# Side-chain swaps in an antibody Fv against Listeria grayi FliJ

The target, flagellar FliJ protein from Listeria grayi: MEQLEVINCGLGDLAEKQDHVTKAYRRNENTRAALEEHNFQRERLFQELKETFQTGEMSVSLDELNFETRRYGQQLREKLLESEQQLKKRRRTLEEQEEELYRKRRKAAEEAR

The starting Fv, heavy and light variable domains: VH: EVQLQESGPSLVKPSQTLSLTCSVTGDSITSDEWSWIRKFPGNKLEYMGYIYENGGTGYHPSLKSRISITRDTSKNQYYLQLNSVTTEDTATYYCASDNLAVWGAGTTVTVSS VL: DIVLTQSPATLSVTPGDSVSLSCRASQSIGFQLHWYQQKSHESPRLLIKYVPKLESGIPSRFSGSGSGTDFTLSINSVETEDFGMYFCQQSPQLPLTFGGGTKLEIK

This is the structural model for those sequences.
Amino acid sequence: MEQLEVINCGLGDLAEKQDHVTKAYRRNENTRAALEEHNFQRERLFQELKETFQTGEMSVSLDELNFETRRYGQQLREKLLESEQQLKKRRRTLEEQEEELYRKRRKAAEEAR
Amino acid sequence: EVQLQESGPSLVKPSQTLSLTCSVTGDSITSDEWSWIRKFPGNKLEYMGYIYENGGTGYHPSLKSRISITRDTSKNQYYLQLNSVTTEDTATYYCASDNLAVWGAGTTVTVSS
Amino acid sequence: DIVLTQSPATLSVTPGDSVSLSCRASQSIGFQLHWYQQKSHESPRLLIKYVPKLESGIPSRFSGSGSGTDFTLSINSVETEDFGMYFCQQSPQLPLTFGGGTKLEIK
């Protein structure tokens, strides 16, 4: 009985860690959605500006700004993908730990009989 | 010690916008997740939505078209805005810290002509 | 949405009695179940976060048990300050949902 209580508390601790991973997934999804909306609005703005400033120094400056802004957006997208992959690895690790604790709980329950 | 306090009108007319403020002390609203919950007459609790430390939000699907949660980090306050209210929005409104661990005292809002 | 069904709706007891409050989830939520106490004219107070983990400062007469779909909040030897409403709540599945509550009242 004392062993089962310790194992159950461990499963509760693990549930908290799993909750944190789920929240992090939601955070990444919201950021990705915001990034894609920003990219959509940015492309529309630069298209309109390019139609206004078709030649000259302003046209060159707009092209340079659009290039740098796209590059920054691509870098952020790559970081979000990396973060998602790390969260997948952590989820699998927590699932393995959960399976181990359930196995220990079954064994402890059988031995208490 | 984290403390939260709701403020705003106690009476709102139908079709108007309900606006509430949560003032937070003892922690920065740029850390963790901050929530709004309401309790209807008859003791039914409804989770309304949240704002993350980076400013991203998530909303209950039934409220998504009329709810907005925002913040002012310089005042350490976050806000609830609920548009086009009806008598069914009469409730006690609570703000709460991450994981709903600490709740404000609550503010009762009546929607009536 | 995950529905949490609490029973009984009202539980009348004498101080010193031991009681159990039930919360049933419409689908398995593992240990992702939390318990709150709300007394009249007060805000909810977190008792248990991730069954069976008792929050700091909560008396040891409170305990949580269960997993999956069936959960129990137990109060060993009810004290007068324990009377009020008790709610269960699930996370992290959005929308976060609460049970309908159990009122613990003096007989």

The site was helical, with residues numbered sequentially along each chain rather than by an antibody scheme. The light chain mainly covered the target's small and acidic residues around G12, A15, E16 and D19, while the heavy chain faced the basic patch of K23, R26 and R27. All structures and binding outcomes here were computed, not measured.

## Step 1: heavy Y50S + heavy D98S + light K49M

Heavy Y50S + heavy D98S + light K49M amounted to a large downgrade in predicted binding. Heavy D98 had formed a salt bridge with target K23, and light K49 with target E16, while heavy Y50 grazed target R26 and N30. The variant could not be placed reliably. Lost charge pairing was a plausible cause, though no swap was tested alone.

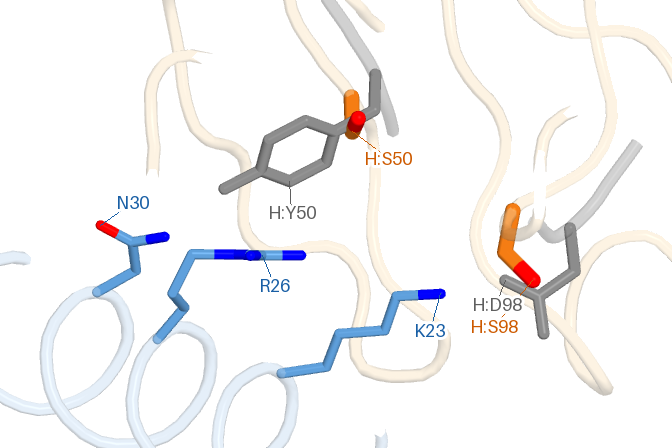
Heavy D98S and Y50S near target K23, R26 and N30, with old side chains gray, new ones orange and target residues blue. Only one of the repeated predictions is pictured each time, with dashes for its possible hydrogen bonds; the text follows the consensus of the predictions, so the two can differ.

## Step 2: heavy Y52V

With heavy Y52V, the modelled complex was about as stable as before. The CDR-H2 tyrosine had rested against target R26 and R27 and hydrogen-bonded to the R27 backbone. Valine kept only the R27 packing, so the ring and hydroxyl seemed dispensable. The starting design stayed.

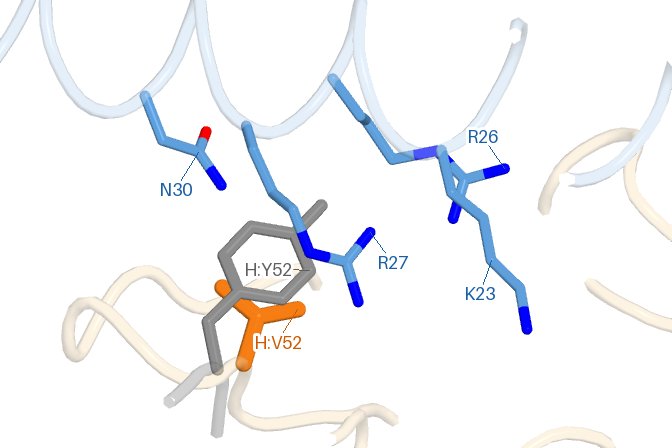
Heavy Y52V with target K23, R26, R27 and N30.

## Step 3: light L94V

For light L94V, predicted binding showed a loss relative to the starting design. The CDR-L3 leucine had leaned on target R26, and with valine no dependable binding mode emerged. A shorter, beta-branched side chain may have failed to reach the arginine.

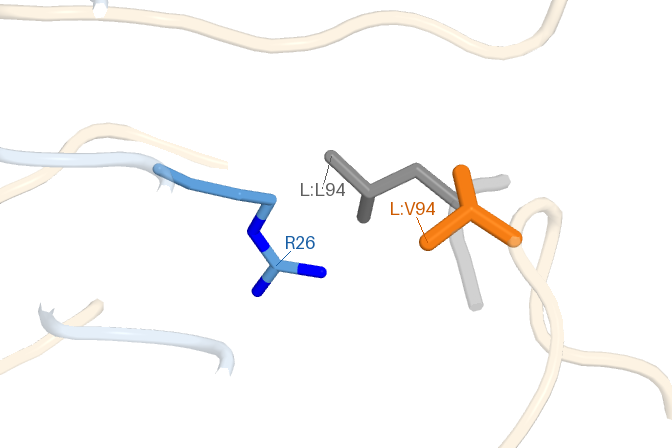
Light L94V beside target R26.

## Step 4: light Y50M

Light Y50M was predicted to be strongly destabilizing for binding. This CDR-L2 tyrosine had lain across target G12, A15, E16 and D19 and hydrogen-bonded to D19. The methionine variant found no trustworthy position. Glycine and alanine leave a shallow patch on a helix, which a flat ring probably covered better than a flexible chain.

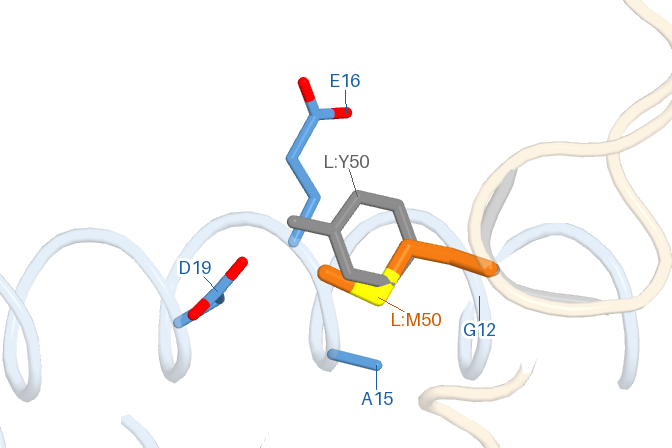
Light Y50M laid onto the earlier design's pose, with target G12, A15, E16 and D19.

## Step 5: heavy N54R + light Y50S + light V51Y

Heavy N54R + light Y50S + light V51Y weakened predicted binding, and the variant's placement was uncertain. Heavy N54 had only brushed target T31, and light V51 target G12, so light Y50 had the most contact to lose. Its removal was the likeliest culprit, although arginine near a basic patch or extra bulk at light 51 could have contributed.

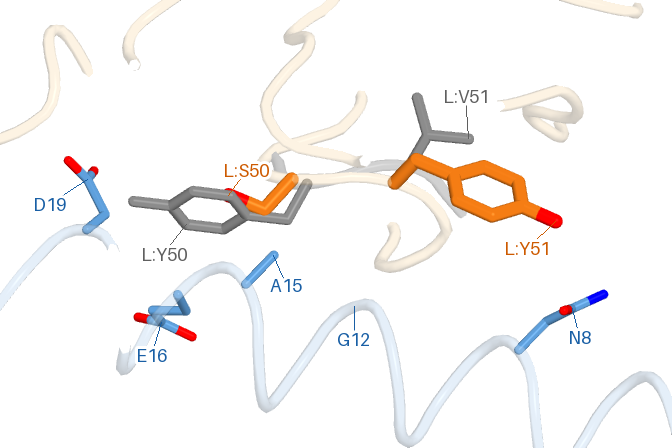
Light Y50S and V51Y laid onto the earlier design's pose, with target N8, G12, A15, E16 and D19.

## Step 6: light Y50N

Light Y50N was expected to impair engagement with the target. Again the complex could not be modelled with confidence. Asparagine can donate hydrogen bonds, but it presumably lacked the reach and breadth to cover target G12, A15, E16 and D19 as tyrosine had.

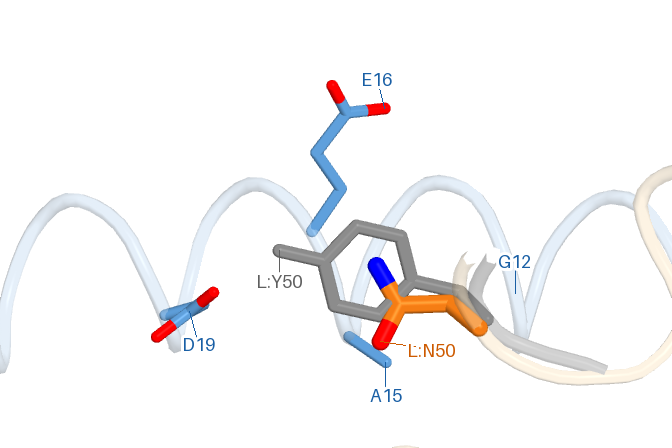
Light Y50N laid onto the earlier design's pose, with target G12, A15, E16 and D19.

## Step 7: light Q32H

Light Q32H was a large upgrade to predicted binding and became the best design so far. The CDR-L1 glutamine had sat against target A15 and hydrogen-bonded to its backbone. Histidine kept the packing and bonded instead to target Q18 and D19. Its rigid ring apparently suited a spot where a small nonpolar residue adjoined polar ones.

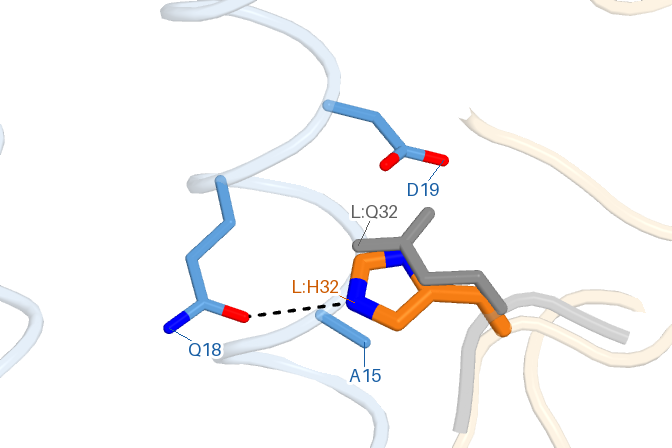
Light Q32H with target A15, Q18 and D19.

## Step 8: light P52V

Adding light P52V made the modelled complex more stable, and the swap was carried forward. The CDR-L2 proline had nestled against target N8 and C9, whereas valine only skimmed these and G12. Light S67, in the framework, gained a hydrogen bond to target R105, and light F31 lost its packing against target Y102. Valine's own contacts did not explain the gain; removing proline may have let the light chain settle differently.

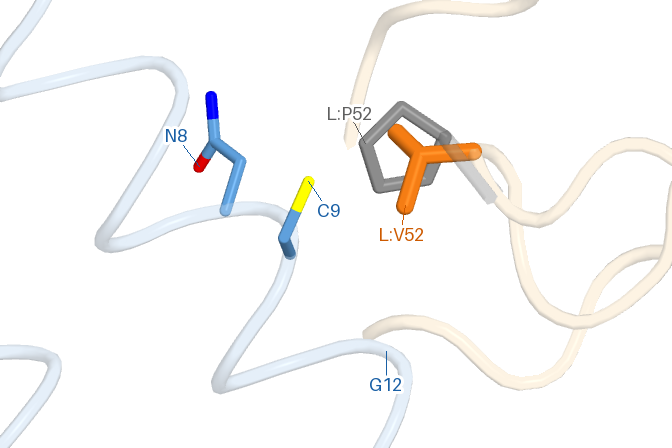
Light P52V with target N8, C9 and G12.

## Step 9: heavy N99G

Heavy N99G left predicted binding level with the best design so far and was not kept. The CDR-H3 asparagine had hydrogen-bonded to target K23, and glycine made no lasting contact. Heavy D32 picked up a salt bridge to that lysine, perhaps compensating.

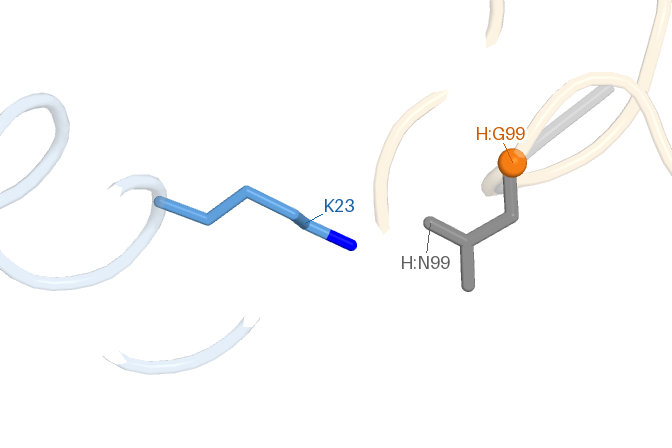
Heavy N99G beside target K23.

## Step 10: light Y50F

Light Y50F was neutral for predicted binding, so tyrosine stayed. Phenylalanine covered the same target residues, G12, A15, E16 and D19, but could not hydrogen-bond to D19. Taken with the methionine and asparagine results, this suggested that the aromatic ring mattered much more than the hydroxyl.

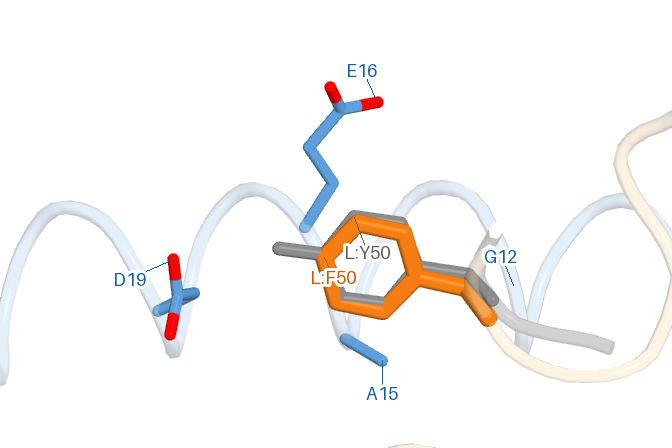
Light Y50F with target G12, A15, E16 and D19.

## Step 11: light P92L

After light P92L, predicted binding was essentially unchanged, and the swap was dropped. In the best design so far, this CDR-L3 proline made only glancing contact with target D19 and R26. Leucine made no persistent contact, so little seemed lost or gained.

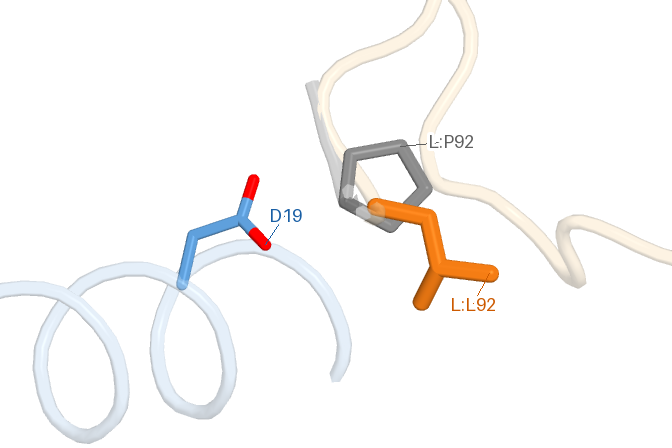
Light P92L beside target D19.

## Step 12: heavy T57D

Heavy T57D was expected to preserve engagement without improving it, and was not retained. The CDR-H2 threonine had bonded to target N30 through its backbone, and aspartate also hydrogen-bonded to N30. Heavy E33 gained contacts with target K23 and R26, and light F31 with target Y102, while heavy E53 and N54 let go of target R27 and T31, respectively. These shifts may have cancelled out.

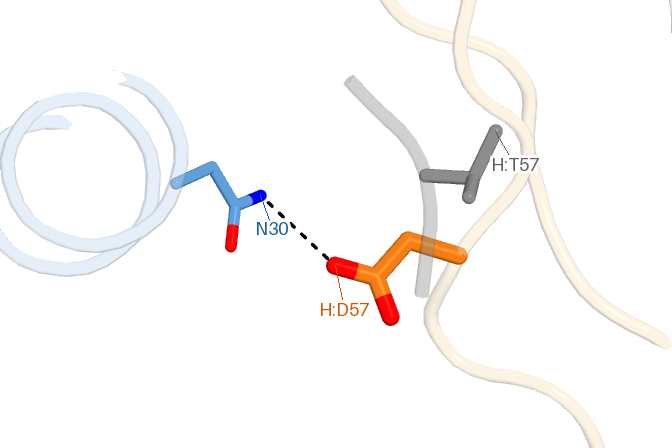
Heavy T57D beside target N30.

## Step 13: heavy E33A + light G30M + light F31I

Heavy E33A + light G30M + light F31I was a downgrade to predicted binding. Heavy E33 had lightly touched target K23 and R27, and alanine made no stable contact. Light 30 traded marginal contact with target Y102 for the same with E98. Light F31 had covered target N8, L11 and G12, whereas isoleucine met L11 and A15.

Heavy D98 gained packing against target K23, but heavy N99 lost its bond to K23, heavy E53 its packing against target R27, and light H32 its bond to target Q18. The loss could not be pinned on one swap.

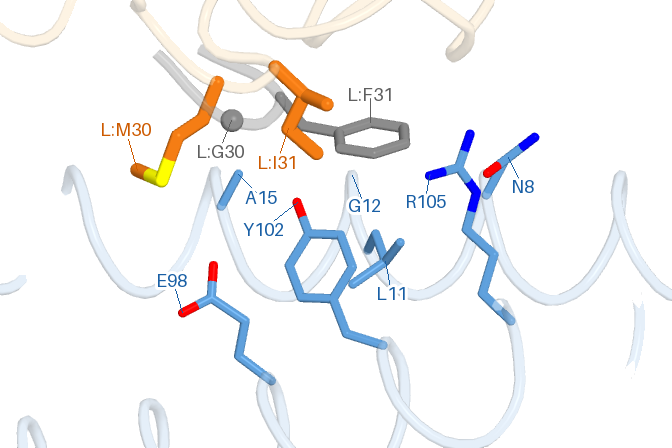
Light F31I and G30M with target N8, L11, G12, A15, E98, Y102 and R105.

## Step 14: heavy Y52D + heavy D98W + light L94M

With heavy Y52D + heavy D98W + light L94M, the modelled complex was more stable, and this became the best design so far. Heavy Y52 had lain against target R26, R27 and N30; aspartate kept R27 and hydrogen-bonded to N30. At heavy 98 in CDR-H3, the salt bridge to target K23 gave way to tryptophan spread over target D19, H20 and K23. Light M94 maintained the contact with target R26.

Heavy N99 lost its bond to target K23, but heavy D32 paired with that lysine, and heavy E33 rested against it while forming a salt bridge to target R26. The design may thus have gained buried surface while keeping the charges paired, though the credit belonged to the trio.

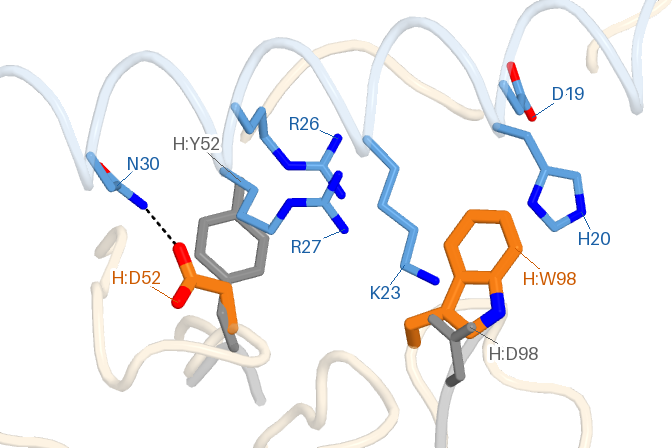
Heavy Y52D and D98W with target D19, H20, K23, R26, R27 and N30.

## Step 15: heavy E53D

For heavy E53D, predicted binding matched the best design so far, which stayed. Both acids lay against target R27 and formed a salt bridge with it. The flexible arginine could presumably accommodate a shorter partner in CDR-H2.

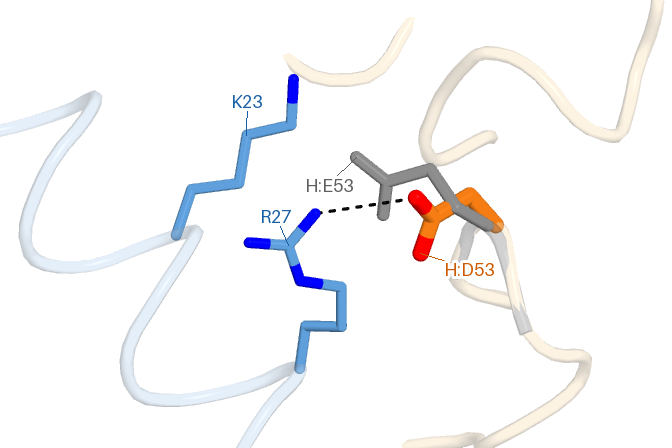
Heavy E53D with target K23 and R27.

## Step 16: heavy Y50I + light G30S + light Y50T

Heavy Y50I + light G30S + light Y50T was predicted to destabilize binding. Heavy Y50 had by now packed against target R26 and bonded to N30; isoleucine merely grazed R26. Light T50 still met target G12, A15 and E16 and bonded to the G12 backbone, but no longer reached D19. Light P92 lost target D19 and T22, and light F31 lost target G12.

Light S30 added hydrogen bonds to target E98 and Y102, and light K49 and K53 drew against target E16 and D13, respectively. Removing both aromatic rings probably outweighed these gains.

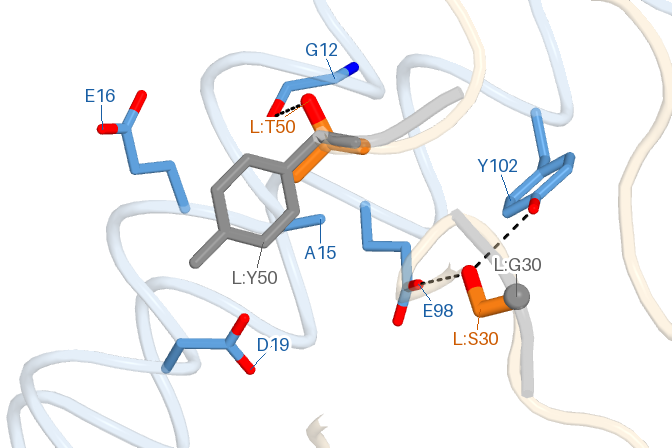
Light Y50T and G30S with target G12, A15, E16, D19, E98 and Y102.

## Step 17: heavy Y50E + light Y50I + light V52Y

Heavy Y50E + light Y50I + light V52Y greatly weakened predicted binding, leaving no credible docked arrangement. It removed the heavy tyrosine facing target R26 and N30 and the light tyrosine spanning target G12 to D19, and added bulk near target N8 and C9. The result fitted a need for a ring at light 50 without isolating it.

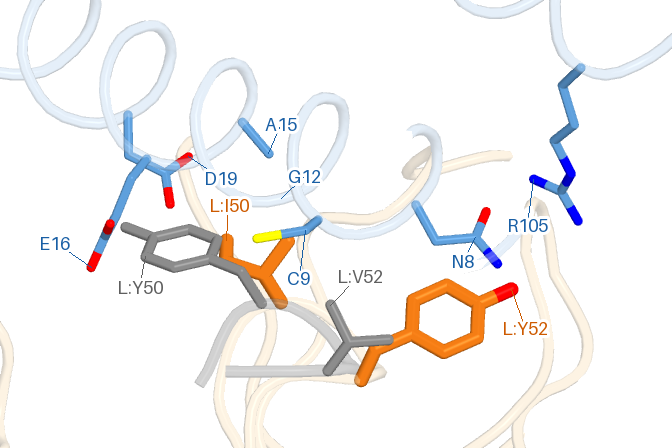
Light Y50I and V52Y with target N8, C9, G12, A15, E16, D19 and R105.

## Step 18: heavy N54D

Heavy N54D was expected to leave engagement much as it was, and was not kept. The CDR-H2 asparagine had hydrogen-bonded to target T31, while aspartate formed a salt bridge with target R27 instead. Heavy D52 and E53 already attended that arginine, so another acid may have added little.

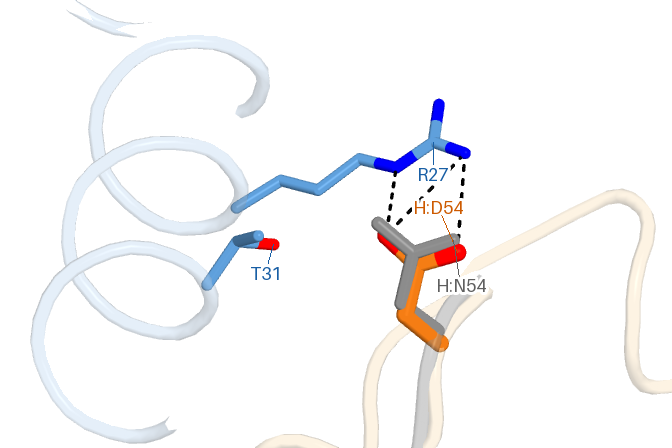
Heavy N54D with target R27 and T31.

## The final design and what the target wants

The best design overall came from step 14 and carried light Q32H + light P52V + heavy Y52D + heavy D98W + light L94M. Its predicted binding was far better than the start's, and its interface was modelled with confidence.

The final sequences: VH: EVQLQESGPSLVKPSQTLSLTCSVTGDSITSDEWSWIRKFPGNKLEYMGYIDENGGTGYHPSLKSRISITRDTSKNQYYLQLNSVTTEDTATYYCASWNLAVWGAGTTVTVSS VL: DIVLTQSPATLSVTPGDSVSLSCRASQSIGFHLHWYQQKSHESPRLLIKYVVKLESGIPSRFSGSGSGTDFTLSINSVETEDFGMYFCQQSPQMPLTFGGGTKLEIK

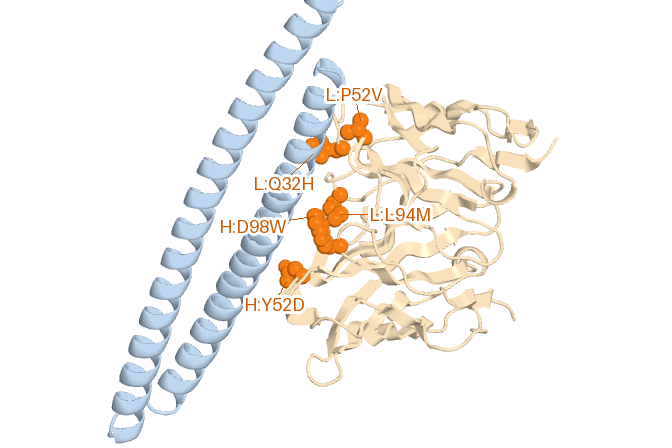
The whole final complex, with the target pale blue, the binder pale orange and side chains that differ from the start as orange spheres.

On the light chain, the predictions favored an aromatic ring at 50 over target G12 to D19, histidine at 32 reaching target Q18 and D19, and valine over proline at 52. Leucine or methionine at light 94 suited target R26. Light K49 and K53 complemented the target's acidic D13 and E16, though neither was tested alone.

On the heavy chain, the favored arrangement set acids at 32, 33, 52 and 53 against the target's basic patch, with Y50 beside target R26 and W98 across target D19, H20 and K23. Support for heavy D52 and W98 came only in combination.

The predictions argued most clearly against a nonaromatic residue at light 50 and valine at light 94. They also disfavored combinations that removed heavy Y50 or light F31. Further acids at heavy 54 or 57 brought no predicted benefit.